# Side-chain swaps in a nanobody against an ABM domain protein

The target is an ABM domain-containing protein from Streptomycetaceae, possibly one domain of a longer chain: MAIFMHASLPGVTTAQYDALNAELQALPGDTYAGCLTHVCVPSASGLEVFDLWESQQAMDDFFARMMPVAERQNMTPSGEPPTVSEVHHHWMAGG

The starting binder is a 121-residue nanobody: QVQLVESGGGMVQPGGSLRLSCAASGFTLSYFWMSWVRRAPGKGPEWVSTIRFNSGTTSYADSVKGRFTISRDNAKNTLYLQMNSLKPEDTALYYCARLIKYGNKLTPDHWGQGTQVTVSS

Residues are numbered sequentially along each chain, not by an antibody scheme. The site centers on a helical stretch of the target from Q56 to E71, where acidic D60, D61 and E71 lie among nonpolar M59, F63, A64, M67 and P68. Target loops contribute P28, P77, P81 and P82.

All structures and outcomes here are computed predictions, untested by experiment. Each variant is made from the best design so far, called the reference, and compared with it.

## K101->A

In CDR3, K101->A ranks far worse than the starting design. The lysine forms a salt bridge with target D61 and lies against A64 and R65. Alanine has neither its charge nor its reach, which may explain why the variant finds no reliable binding position.

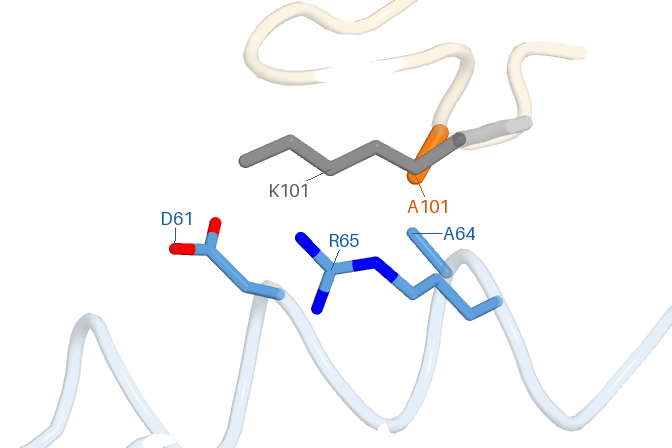
K101->A beside target D61, A64 and R65, with the old side chain gray, the new one orange and target residues blue. Only one of the repeated predictions is pictured each time, with dashes for its possible hydrogen bonds; the discussion ignores those that don't recur across predictions.

## K101->L + Y102->P

The pair K101->L + Y102->P is predicted to bind worse. Leucine cannot pair with the charge of target D61, and proline replaces a ring that rests on target P28 while also constraining the backbone. The docking becomes uncertain, and either swap could be responsible.

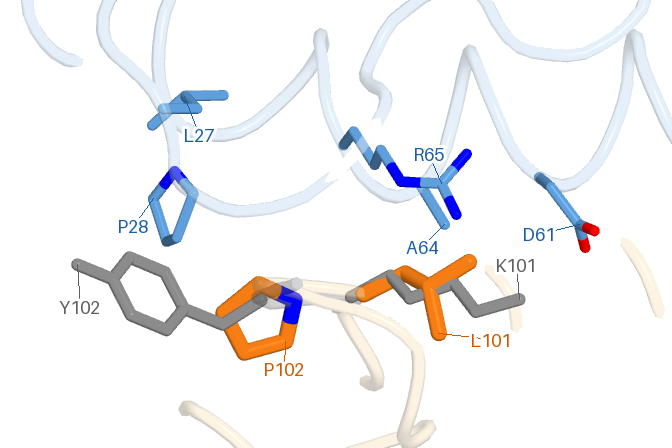
K101->L + Y102->P near target L27, P28, D61, A64 and R65.

## Y31->K

The CDR1 swap Y31->K is predicted to be strongly deleterious. Tyrosine sits against target M67, P77 and P81, whereas the lysine variant has no dependable placement. This nonpolar patch probably suits a broad ring better than a flexible, charged chain.

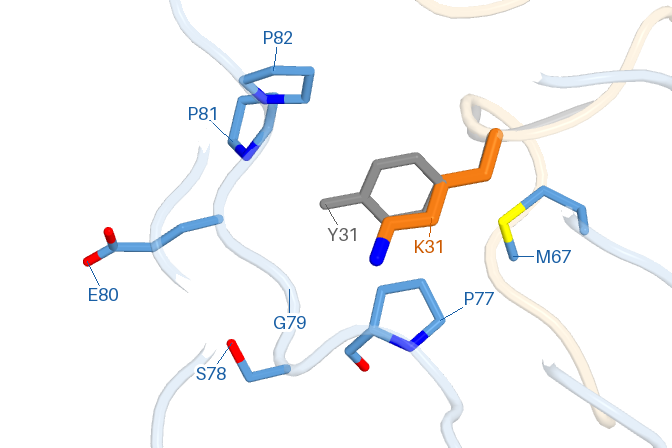
Y31->K, overlaid on the reference pose, near target M67, P77 and P81.

## F53->W

In CDR2, F53->W ranks about the same, so phenylalanine stays. Tryptophan keeps contact with target M59 and F63, reaches P82 and hydrogen bonds to D60. However, binder W33 loses its hydrogen bond to the D60 backbone, so gain and loss may cancel.

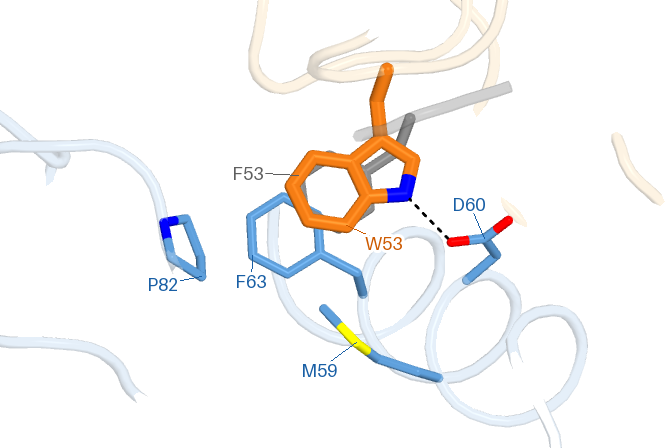
F53->W among target M59, D60, F63 and P82.

## N54->P + S55->R

Together, N54->P + S55->R rank far better and give the new reference. Where asparagine only grazes the target, proline settles against M59, F63 and P82. Arginine hydrogen bonds to target Q56 and extends to M59 and V84. Binder Y31 and T57 also gain hydrogen bonds, to the target G79 backbone and Q56 respectively, although binder F53 loses some packing. Better coverage of the nonpolar surface is a plausible cause, but this variant cannot divide the credit.

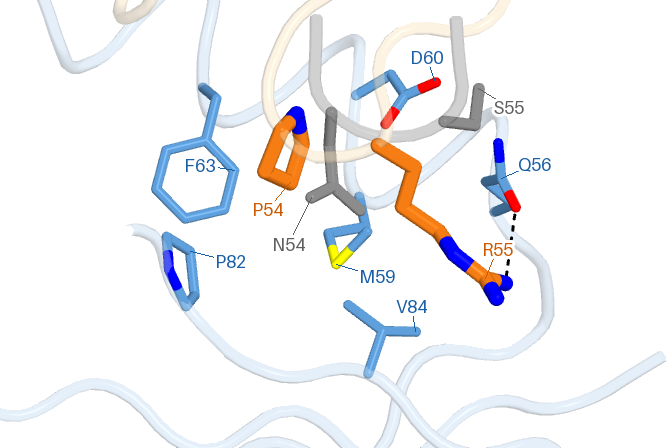
N54->P + S55->R with target Q56, M59, F63, P82 and V84.

## W33->D + I100->V

Predicted binding is far worse with W33->D + I100->V. Tryptophan lies against target D60 and A64 and hydrogen bonds to the D60 backbone. Aspartate hardly reaches A64 and brings negative charge toward an acidic surface, and binder R52 moves its salt bridge from target D60 to D61. Valine keeps isoleucine's contact with target P68, so suspicion falls on position 33, though the swaps are not separated here.

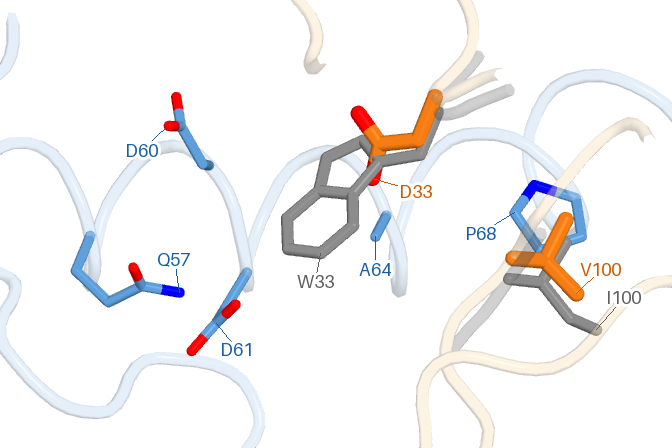
W33->D + I100->V beside target D60, D61, A64 and P68.

## K101->Y

The K101->Y variant ranks far worse. Tyrosine covers target D61, A64 and R65, but offers D61 a hydrogen bond in place of a salt bridge. The hydrogen bonds recently gained by binder Y31 and T57 also disappear. Every replacement tried at 101 lacks a positive charge, suggesting that bulk alone is insufficient.

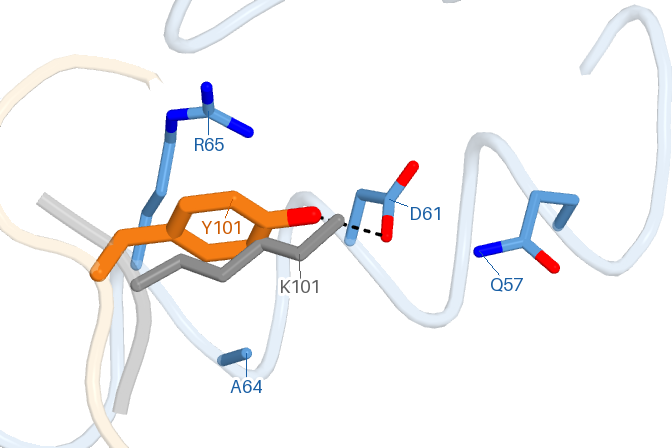
K101->Y with target Q57, D61, A64 and R65.

## F32->W

F32->W is predicted to be beneficial and joins the reference. The larger ring retains target M67 and P68 and extends to E71, while binder F53 gains contact with M67. The broader packing appears to outweigh a new approach between two acids, binder D109 and target E71.

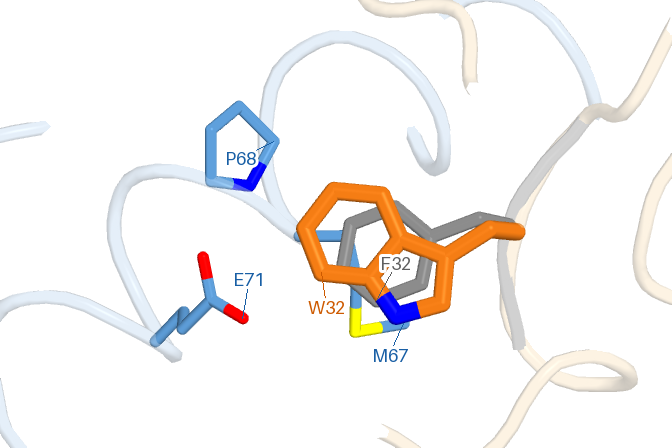
F32->W against target M67, P68 and E71.

## W33->A

With W33->A, the design ranks far worse. Alanine makes no lasting contact where tryptophan meets target D60 and A64. The nanobody shifts, and binder R52 loses its bonds to target Q57 and D60, so the large ring may also help hold its neighbors in position.

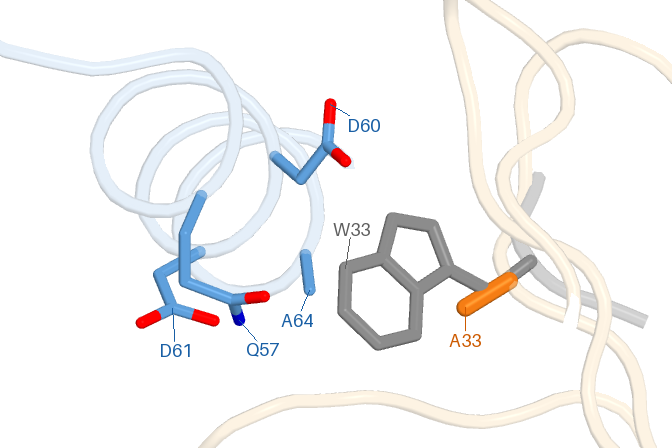
W33->A near target Q57, D60, D61 and A64.

## W33->N

W33->N is predicted to bind far worse, and no convincing complex emerges. Asparagine can donate a hydrogen bond, but probably lacks the length and flat surface needed to reach the target D60 backbone while covering A64.

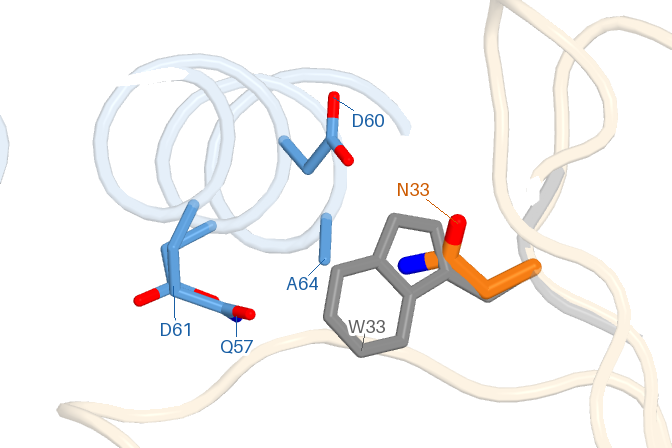
W33->N, superimposed on the reference pose, near target D60 and A64.

## R98->D

The charge reversal R98->D ranks far worse. Arginine forms a salt bridge with target E71, and with aspartate the nanobody's placement is unresolved. A likely reason is that an attraction has become a repulsion.

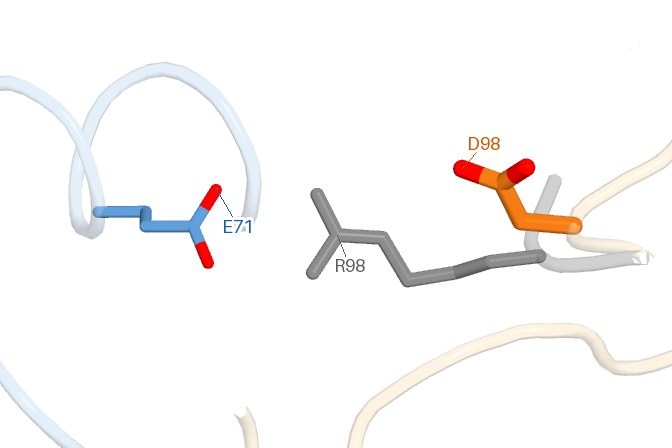
R98->D, overlaid on the reference pose, opposite target E71.

## Y31->V

The prediction for Y31->V is strongly deleterious. In the reference, tyrosine touches target M67 and P77 and hydrogen bonds to the G79 backbone. The valine variant does not dock reliably. Taken with the lysine result, this suggests that the position needs the shape and reach of the ring, beyond mere hydrophobicity.

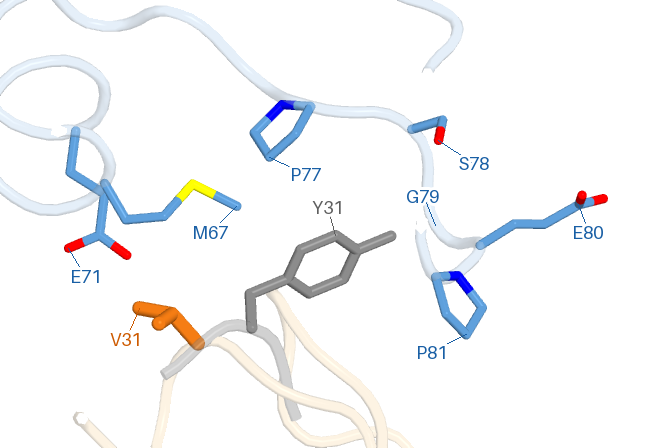
Y31->V beside target M67, P77, G79 and P81.

## W33->Y + I100->V

Combining W33->Y + I100->V gives a design that ranks far worse. Tyrosine still lies against target D60 and A64, but hydrogen bonds to Q57 and D61 instead of the D60 backbone. Binder P54 loses target F63 and P82, while valine stays on P68. A different ring may therefore disturb the neighboring loop, although this pair alone cannot establish that.

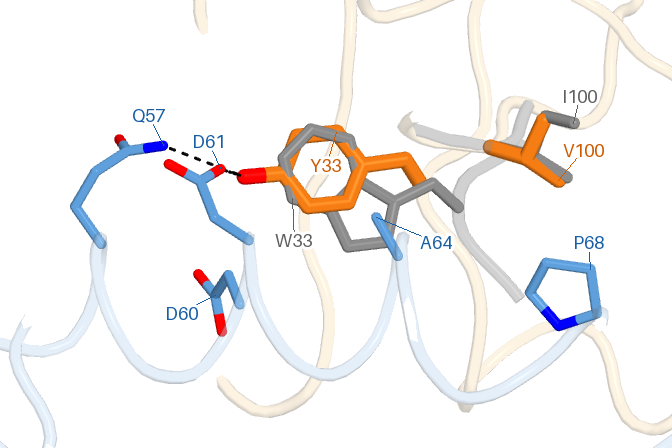
W33->Y + I100->V with target Q57, D60, D61, A64 and P68.

## R55->S

Restoring serine with R55->S ranks better, and this variant becomes the reference. Arginine's hydrogen bond to target Q56 and contact with V84 are lost, but serine bonds to D60 through both side chain and backbone. Binder P54 now touches D60 too. A small hydrogen bond donor seems to fit more closely, and the earlier paired gain probably owes more to proline than to arginine.

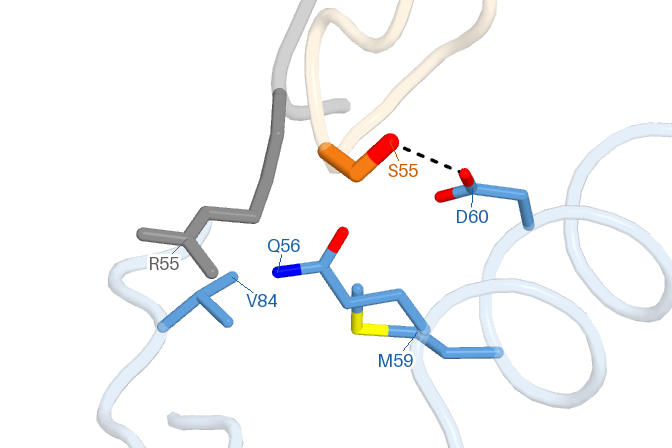
R55->S among target Q56, M59, D60 and V84.

## I100->V

On its own, I100->V is predicted to be neutral, and isoleucine is retained. Both branched side chains rest on target P68. This supports attributing the large losses in the earlier pairs containing this swap to the removal of binder W33.

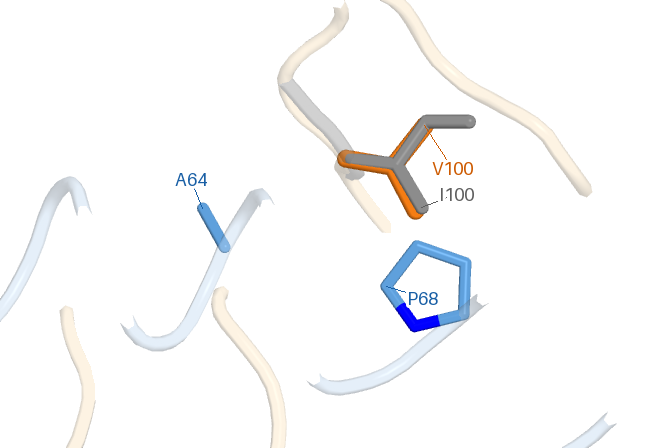
I100->V beside target A64 and P68.

## R52->Y

R52->Y leaves the ranking essentially unchanged and is not adopted. Arginine hydrogen bonds to target Q57 and forms a salt bridge with D60, which tyrosine merely brushes. Binder W33 gains contact with target D61, while binder T57 loses its bond to Q56. The contacts do not explain why these losses cost so little.

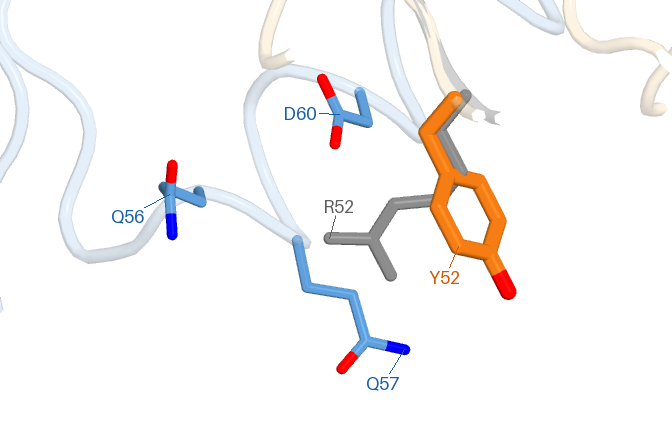
R52->Y near target Q56, Q57 and D60.

## W32->R + P54->F

The variant W32->R + P54->F is predicted to bind far worse and has no well-defined bound arrangement. Arginine puts a charge where tryptophan covers target M67 and P68. Phenylalanine removes proline's backbone constraint and may crowd target M59, F63 and P82. Either change, or both, could account for the loss.

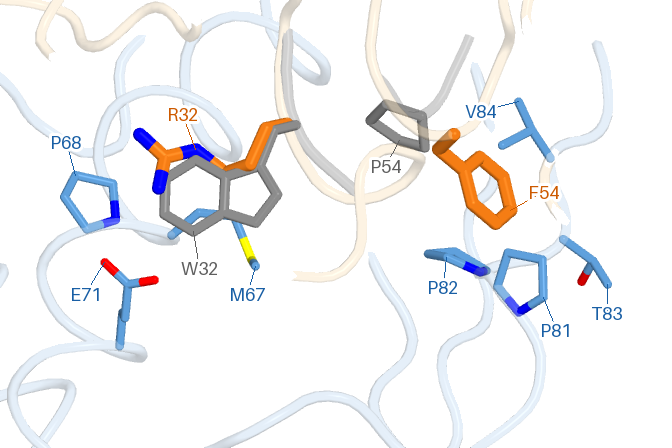
W32->R + P54->F, superimposed on the reference pose, near target M67, P68, E71, P82 and V84.

## S55->D

S55->D ranks far worse. The backbone hydrogen bond to target D60 survives, but the side-chain bond is lost, as is the bond from binder T57 to target Q56. Aspartate sits close to D60, making repulsion between the acids a likely cause.

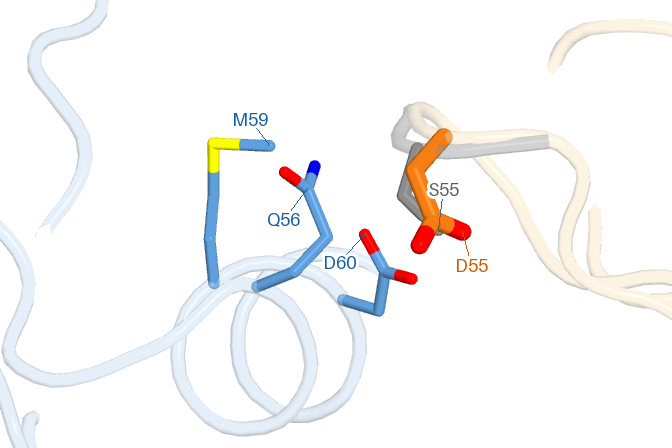
S55->D beside target Q56, M59 and D60.

## The final design and what the target favors

The best design carries F32->W + N54->P, ranks far better than the start and has a confidently predicted interface: QVQLVESGGGMVQPGGSLRLSCAASGFTLSYWWMSWVRRAPGKGPEWVSTIRFPSGTTSYADSVKGRFTISRDNAKNTLYLQMNSLKPEDTALYYCARLIKYGNKLTPDHWGQGTQVTVSS

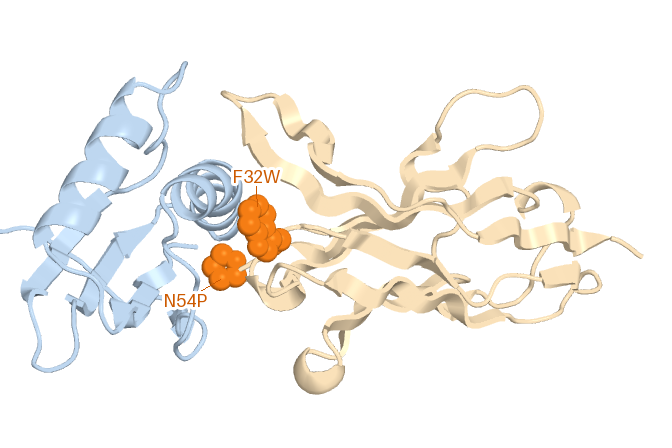
The final complex, with the target pale blue, the binder pale orange and side chains that differ from the start as orange spheres.

The predictions favor rings over the target's nonpolar surfaces: binder Y31 at the target loop from P77 to P81, binder W32 on M67 and P68, and compact binder P54 against M59, F63 and P82. Along the acidic helix, they favor well-placed donors and positive charges. Binder W33 bonds to the backbone of target D60 and binder S55 also bonds to that residue, while binder K101 and R98 pair with target D61 and E71, respectively.

Some binder positions allow latitude, with tyrosine at 52, tryptophan at 53 and valine at 100 each predicted to be neutral. The predictions argue against replacing W33, even with tyrosine, removing the ring at 31 or the charge at 101, and placing an acid at 55 or 98, where it would face one of the target's own.